# Fitting a nanobody to a charged surface on a Sebaldella biotin ligase

This site on the Sebaldella biotin/acetyl-CoA-carboxylase ligase mixes acidic and basic side chains with a few hydrophobic ones, across a strand, loops and helices. A binder has to cover the greasy parts while compensating any polar group it shields from water. All structures and binding outcomes here are computed predictions, with no affinity measurements behind them.

Target sequence: MRIEHLELTDSTNEVLKRKRHKQEYDIVYADNQTASKGRRGNKWISDKGAALFSFLVKDNDYGEKTSLLVGYAVYKILDGILESDKLTFKWPNDIHYNGRKISGILIEKCEDFLIVGIGINVNNTDFGVYGETALSLKLITGKEYDVKNIIVKTVEETKQRLEKIAEEWEAVIDFLNEKHSLNNKLVENNQKEQYEVIKINYDGSLKVKKDGEKNYTDIYSDEIKGIKIKN

Starting nanobody: EVQLVESGGGQVETGGSLRLSCQASGSVSSIYLMAWFRQRPGKEREFVATIFTKSGDATYGSSVKGRFTISRDNAKSTVYLQMNSLKPEDTAVYYCYAASTEGESWGQGTQVTVSS

Backbone model:
């Protein structure tokens, strides 16, 4: 693994896009990012102590399965530290602790590679406007962690899961469903459409029942914005 | 390789202004972002402002927003920090920073002292 560190950049995904000589599992991590590249276009909230990193995976035919597999890998790393039933997965790309976001994933295609961008709240404690919806390992446990070690372990876990995806895929989805915060919940998107969430399908889509209708439908991650539990 | 040279530091009274300059040399075409950081006495180094070399888009730290302006002169490969309404809390060593396709570079730092 080749590992590059920057004090500041726009985003670690963009750093990898600019590389002329890309190699699978090249890693870039940064202390600060000036702009956030999230699924909802949120401004970056700079905070020292976060694991802000990206790595390269060769493009593959797994489609959206790669994103969920990365989510599983991140979940396993955090679960090894926290060992808590409050740790949950939120389809398609978030990890939460007690309902507060601790990690997010953004995958972008670039040439013959997928760029896997991951943010994990490790030692950061100031979330600005997100102070009621975000959390970090340090705030949960009172301990500081080695950010670089978490980054390397997460990339290694992802690599191992991808190497065994054909034989492990259904078990991964079954596990994610067990830990999925949205299952059996009424949820609402940014357009105020309401769904009852049934499960994550083996193709990576979300099976839902719209607005009390009898028919099920499947939603793909690029078709919906801003899913949140309606309470 | 990118080299950065700061200038323009010095002493100024509260409410005054200073303009810092940072000239880049070497592989300047590889730079995609330039920034200023500062290290206040007894504090860790902190972000001040950044500017993207292509778009000219700028971002500011919360403690300096509205008082400081980052700008660039592409022809001279130079970035400026105009510091207005200076406060004693702005007393620090100011460092120029560049991110390029070859990695990062830092300047030597320039002292700014704001007296009461």
């Amino acid at each position: 693994m080749r590992i590059e560190h920057l004090e500041l950049t726009d985003s670690t995904n963009e750093v990898l896009k600019r590389k002329r000589h890309k190699q699978e599992y090249d890693i870039v991590y940064a202390d600060n990012q000036t702009a956030s590249k999230g699924r909802r276009g949120n401004k970056w909230i700079s905070d020292k102590g976060a694991a802000l990193f990206s790595f390269l995976v060769k493009d593959n035919d797994y489609g959206e399965k790669t994103s969920l597999l990365v989510g599983y890998a991140v979940y396993k790393i955090l679960d090894g530290i926290l060992e808590s039933d409050k740790l949950t997965f939120k389809w398609p790309n978030d990890i939460h602790y007690n309902g507060r976001k601790i990690s997010g994933i953004l995958i972008e295609k670039c040439e013959d590679f997928l760029i896997v961008g991951i943010g994990i709240n490790v030692n950061n404690t100031d979330f600005g406007v997100y102070g009621e919806t975000a959390l970090s390992l340090k705030l949960i446990t009172g301990k500081e962690y080695d950010v670089k070690n978490i980054i390397v372990k997460t990339v290694e876990e992802t690599k191992q899961r991808l190497e065994k995806i054909a034989e492990e895929w259904e078990a991964v989805i079954d596990f994610l469903n067990e830990k999925h915060s949205l299952n059996n919940k009424l949820v609402e998107n940014n357009q105020k459409e309401q769904y009852e969430v049934i499960k994550i399908n083996y193709d990576g889509s979300l099976k839902v029942k719209k607005d009390g209708e009898k028919n099920y439908t499947d939603i793909y991650s690029d078709e919906i914005k801003g899913i949140k539990i309606k309470n | 390789e990118v080299q950065l040279v700061e200038s323009g530091g010095g002493q100024v009274e509260t409410g005054g202004s200073l303009r810092l300059s940072c000239q880049a040399s070497g592989s300047v075409s590889s730079i995609y972002l330039m920034a200023w950081f500062r290290q206040r006495p007894g504090k860790e180094r902190e972000f001040v402002a950044t500017i993207f070399t292509k778009s000219g888009d700028a971002t500011y730290g919360s403690s300096v927003k509205g008082r400081f302006t980052i700008s660039r002169d592409n022809a001279k490969s130079t970035v400026y920090l105009q510091m207005n309404s200076l406060k004693p809390e702005d007393t620090a060593v100011y460092y120029c920073y560049a991110a390029s396709t070859e990695g990062e570079s830092w300047g030597q730092g320039t002292q700014v002292t704001v007296s009461s």

Numbering is sequential along each chain, not by an antibody scheme. Target residues are labeled as such, and all others belong to the nanobody. Each design is made from, and compared with, the best so far, called the parent.

## Y32N/E104K

In CDR1, Y32 hydrogen-bonds to target T9 and rests against target R18. In CDR3, E104 lies against target L6 and hydrogen-bonds to the backbone of target E7. Modeled together, Y32N/E104K appears to impair binding severely. No reliable binding arrangement emerges, and the starting sequence stays. Lysine cannot accept a hydrogen bond as glutamate does, and asparagine lacks tyrosine's reach, so either could be responsible.

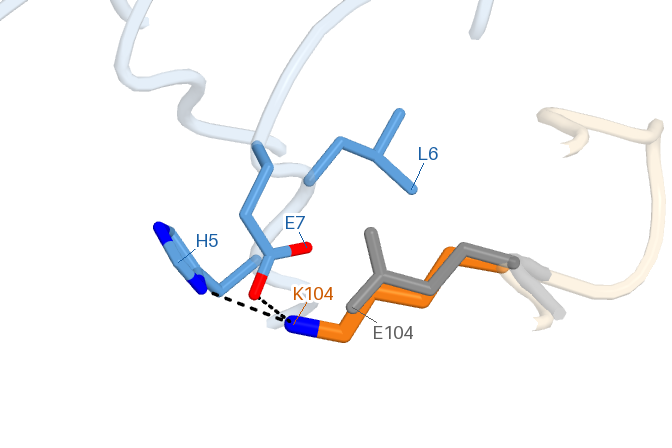
E104K beside target H5, L6 and E7, with the old side chain gray, the new one orange and target residues blue. Only one of the repeated predictions is pictured each time, with dashes for its possible hydrogen bonds; only those that persist from model to model count as bonds in the text.

## V28T/E104D

V28 in CDR1 has no lasting target contact, while E104 meets target L6 and the E7 backbone. Per the model, binding moves upward after V28T/E104D, and this becomes the parent. T28 also stays clear of the target, and D104 keeps the glutamate's contacts. A shorter carboxylate seems acceptable, but the contacts do not explain the gain.

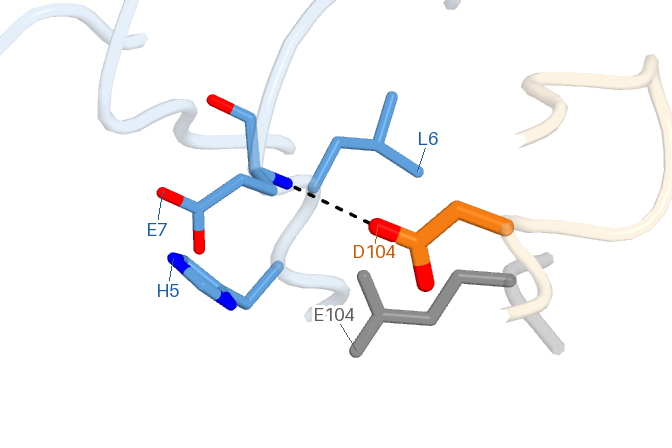
E104D near target H5, L6 and E7.

## T59Q

T59 in CDR2 rests against target W44. The thing to know about T59Q is that it greatly strengthens the predicted interaction, so it carries forward. Q59 hydrogen-bonds to target W44 and the backbone of target T34, and lies against target T34 and K37. Nanobody T50 also gains contact with target L8. Glutamine's longer arm, tipped with both donor and acceptor, probably reaches partners that threonine cannot.

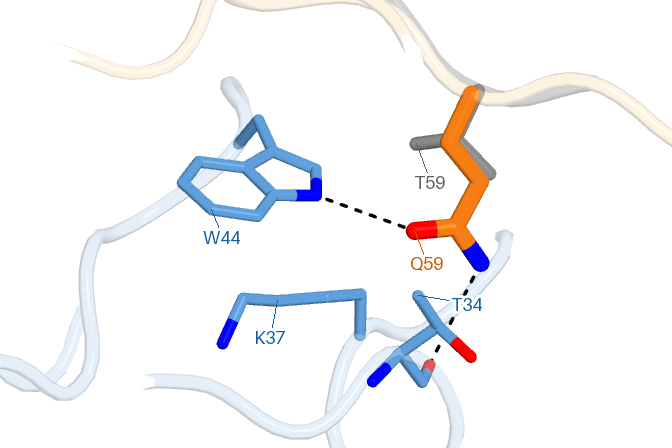
T59Q with target T34, K37 and W44.

## G103I/D104S

G103 in CDR3 only grazes target E4, L6 and K19, and D104 holds the backbone of target E7. G103I/D104S is modeled as sharply impairing binding. The complex becomes uncertain, and the parent stays. Branched isoleucine may crowd the site or restrict the loop, while serine gives up the carboxylate.

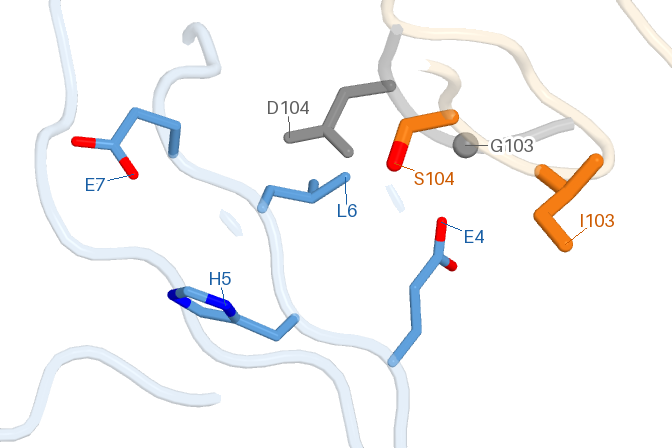
G103I/D104S alongside target E4, H5, L6 and E7.

## L33R/E102D

L33 in CDR1 covers target L8 and T9, whereas E102 in CDR3 just brushes target E4 and K19. Predicted binding falls steeply after L33R/E102D, with no dependable placement on the target, and neither is kept. Arginine is the likelier culprit because it brings a bulky charge to a hydrophobic contact, though it is not tested alone.

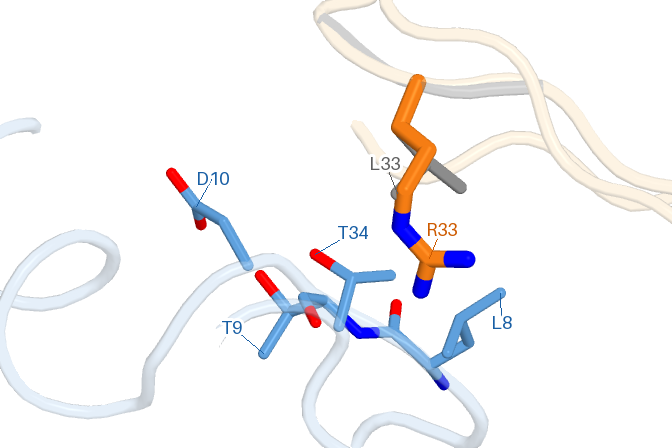
L33R laid onto the parent's pose, with target L8, T9, D10 and T34.

## Y97V/D104V

Y97 in CDR3 lies against target E7 and L8 and hydrogen-bonds to both their backbones. D104 also bonds to the target E7 backbone. Y97V/D104V greatly weakens the predicted interaction and is dropped. The model finds no convincing complex. Valine side chains cannot hydrogen-bond, so the pair plausibly leaves that stretch of backbone without partners.

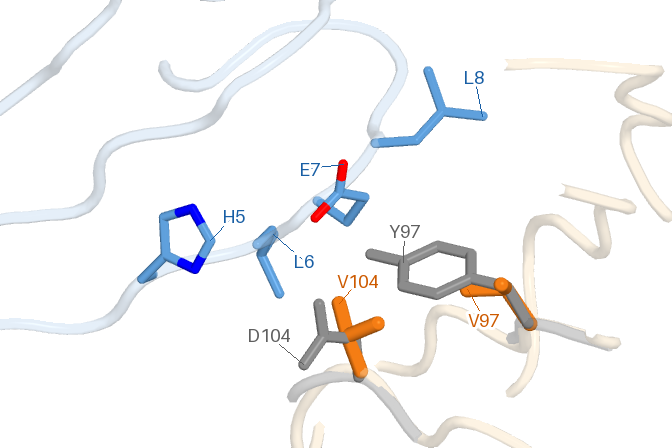
Y97V/D104V superimposed on the parent's pose, near target H5, L6, E7 and L8.

## Y97K/T101E

Y97 grips target E7 and L8. T101 in CDR3 touches target R18, and its backbone hydrogen-bonds to target K19. In the model, Y97K/T101E appears to damage binding badly, so the parent stands. No trustworthy pose results. The new charges look complementary to target E7 and R18 on paper, but that may not repay the loss of a well-seated ring.

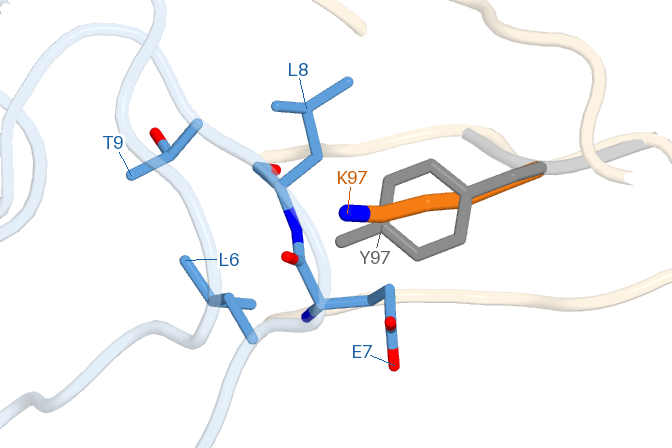
Y97K laid onto the parent's pose, with target L6, E7, L8 and T9.

## F52L/D104E

F52 in CDR2 sits against target D10 and T34, and D104 meets target L6 and the E7 backbone. Per the model, binding rises with F52L/D104E, making this the parent, with T28 and Q59 retained. L52 only skims its neighbors, the restored E104 keeps the aspartate's contacts, and Y32 gains contact with target D10. A smaller residue at 52 might let CDR1 settle closer, but neither substitution can be credited alone.

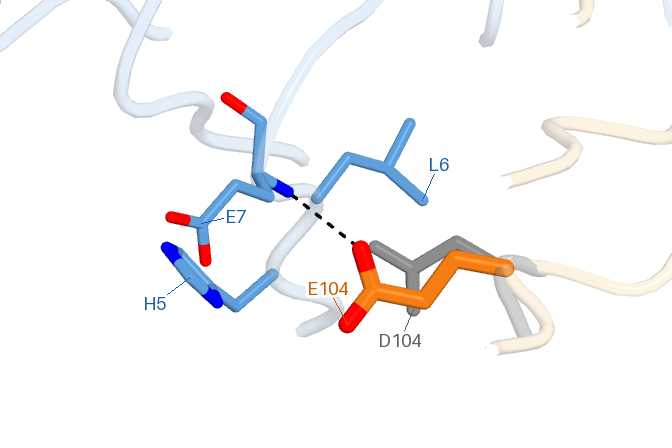
D104E next to target H5, L6 and E7.

## Y32M/Y97I

Y32 now touches target D10 and R18 and hydrogen-bonds to target T9, while Y97 holds target E7 and L8. Y32M/Y97I weakens the predicted interaction drastically and is discarded. The nanobody has no well-defined position on the target. Both replacements are hydrophobic, but that seems a poor exchange for rings that also supply hydroxyls.

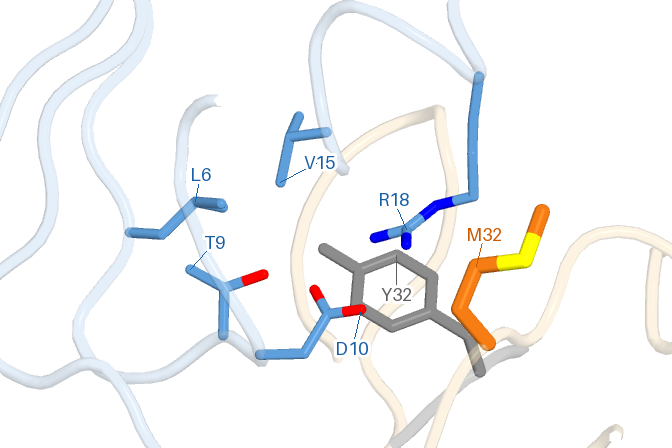
Y32M among target L6, T9, D10, V15 and R18.

## T50G/Y97F

T50 in CDR2 touches target L8, and Y97 bonds to the backbone of target E7 and L8. What is modeled here is T50G/Y97F, and it appears to impair binding heavily, leaving the parent in place. G50 loses contact, and F97 keeps only its packing against target L8. L33 reaches target T34 and E104 bonds to the target L8 backbone, but framework F37 loses target E7, and Q59 loses its packing with target K37 and W44. Trimming both side chains seems to shift the wider interface.

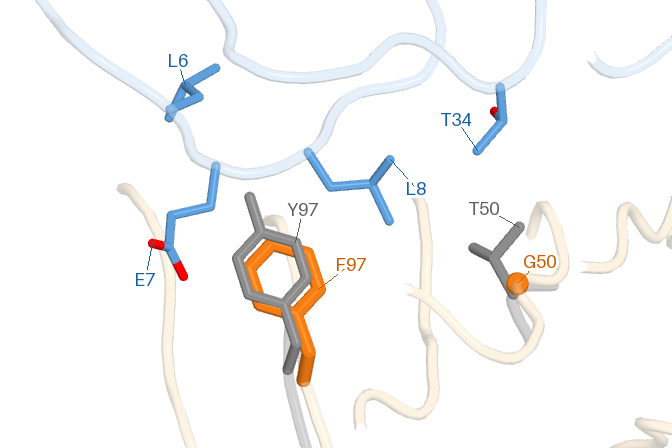
T50G/Y97F with target L6, E7, L8 and T34.

## L33R/Y97K

L33 and Y97 both lie against target L8, and also contact target T9 and E7, respectively. Computed binding drops a long way after L33R/Y97K, which is not kept. No credible complex forms in the model. Despite the acidic residues nearby, surrounding a leucine with positive charges probably costs too much in lost packing and hydration.

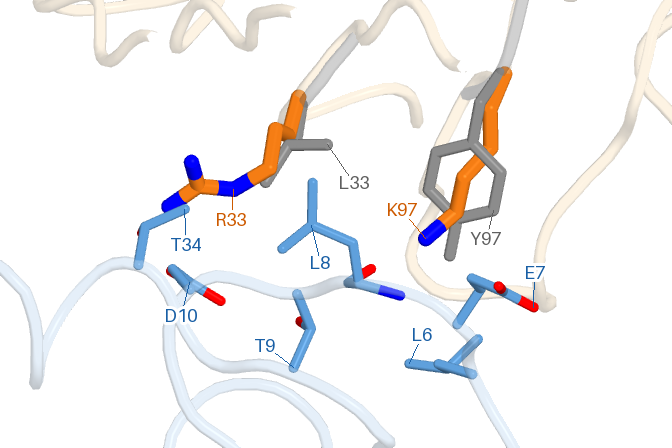
L33R/Y97K superimposed on the parent's pose, with target L6, E7, L8, T9, D10 and T34.

## T101V/E104Y

T101 rests against target R18, and E104 contacts target L6 and the E7 backbone. T101V/E104Y greatly weakens the predicted interaction, so the parent stays. V101 keeps target R18 and makes a backbone hydrogen bond to target K19. Y104 still touches target L6 but loses the backbone bond, and F37 loses target E7. That points toward position 104, without isolating it.

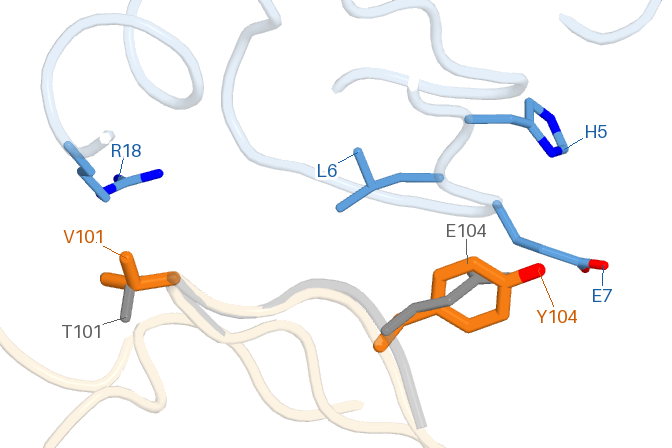
T101V/E104Y near target H5, L6, E7 and R18.

## Y97F

Y97 packs with target E7 and L8 and bonds to their backbones. Modeled alone, Y97F appears to impair binding and is set aside. F97 retains only target L8, and E104 now sits close to the like charge of target E7. Only the hydroxyl is removed, so its hydrogen bonds very likely matter. The larger predicted loss with T50G/Y97F suggests that T50 contributes too.

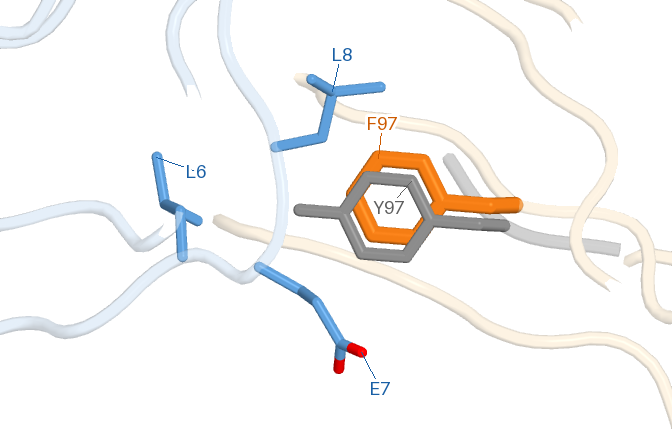
Y97F beside target L6, E7 and L8.

## Y32M/L52Y

Y32 contacts target T9, D10 and R18, while L52 is only lightly in touch with target D10 and T34. Per the model, binding moves downward after Y32M/L52Y, and the parent is unchanged. M32 keeps only target R18. Y52 lies against target D10 and T34 and hydrogen-bonds to the latter, which apparently fails to offset the loss of Y32. A pose survives here, hinting that Y97I did much of the harm in Y32M/Y97I.

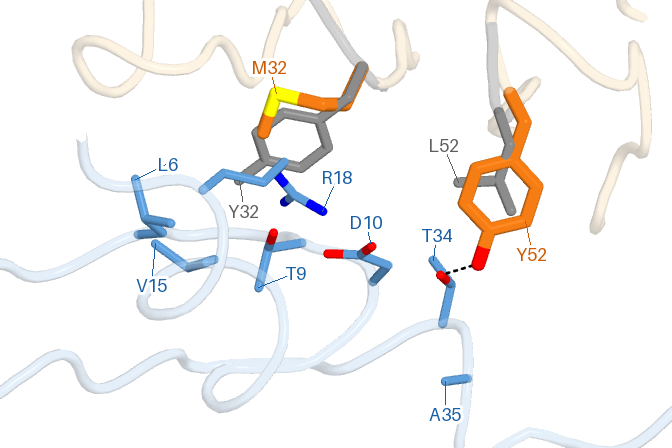
Y32M/L52Y with target L6, T9, D10, V15, R18, T34 and A35.

## L33F/Q59F

L33 covers target L8 and T9. Q59 touches target T34, K37 and W44 and bonds to the target T34 backbone. L33F/Q59F sharply weakens the predicted interaction and is not carried forward. F33 keeps the leucine's contacts and adds target T34. F59 still meets target K37 and W44 but loses the hydrogen bond, and framework S62 loses its own to the target W44 backbone. The lost polar contacts may explain this, though crowding by F33 remains possible.

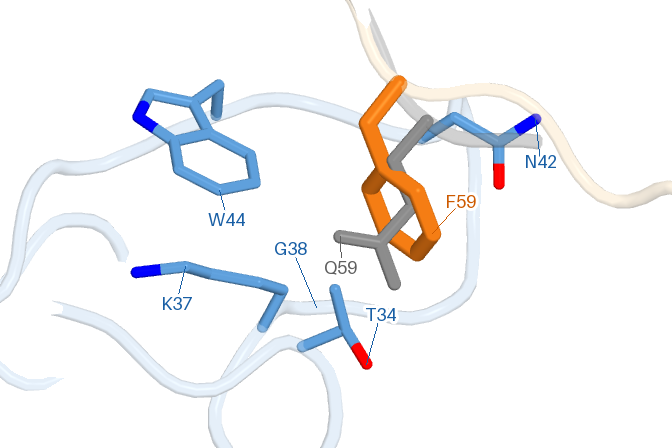
Q59F near target T34, K37, G38, N42 and W44.

## L33T

L33 lies over target L8 and T9. L33T is modeled as impairing binding, so leucine stays. T33 scarcely reaches target L8, and Y32 loses target D10. Threonine is probably too short and polar to fill this space. Since the designs with arginine or phenylalanine here also fare badly, a midsized hydrophobe looks the best fit.

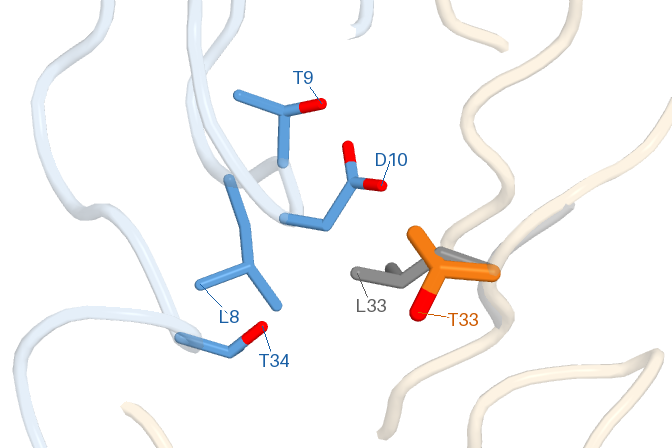
L33T with target L8, T9, D10 and T34.

## T50S/Y97K

T50 touches target L8, and Y97 holds target E7 and L8. Predicted binding falls far below the parent's with T50S/Y97K, and neither is kept. S50 only brushes target L8 and T34. K97 bonds to the target L8 backbone but loses the ring's packing and the bond to target E7, and F37 loses target E7 too. A hydrogen-bond donor alone seems insufficient when the packing around target L8 is stripped back.

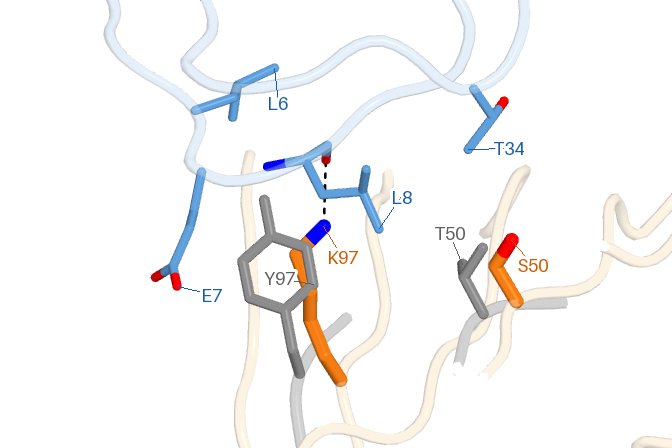
T50S/Y97K beside target L6, E7, L8 and T34.

## The resulting nanobody

The best design is V28T/F52L/T59Q, with position 104 back at glutamate. It is predicted to bind far better than the start, with a confidently modeled interface.

Final sequence: EVQLVESGGGQVETGGSLRLSCQASGSTSSIYLMAWFRQRPGKEREFVATILTKSGDAQYGSSVKGRFTISRDNAKSTVYLQMNSLKPEDTAVYYCYAASTEGESWGQGTQVTVSS

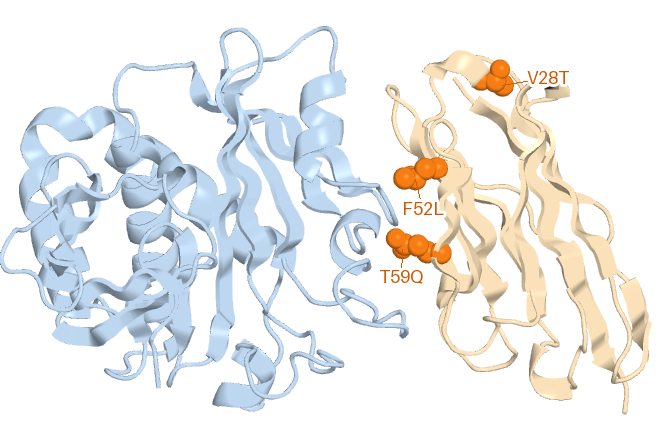
The whole final complex, with the target pale blue, the nanobody pale orange and side chains that differ from the start as orange spheres.

## What this target wants

The predictions favor hydrophobic cover around target L8, combined with hydrogen bonds to the adjacent backbone. Y97 supplies both, and even phenylalanine falls short. L33 and T50 complete the cover with framework F37 and F47, while framework W106 lies against target E7 and R45 forms a salt bridge with it.

Toward target T34, K37 and W44, the predictions favor a long polar side chain at 59, where glutamine gives the only gain traceable to one substitution. Framework S62 and K65 add bonds to the backbones of target W44 and N42, respectively. On evidence from paired substitutions, the model also prefers tyrosine at 32 and a carboxylate at 104, either glutamate or aspartate. The separate contributions of T28 and L52 are unresolved.

The predictions argue against shrinking the side chains around target L8, placing positive charges at 33 or 97 just because acids are nearby, and trading hydrogen bonds to the target backbone for hydrophobic bulk.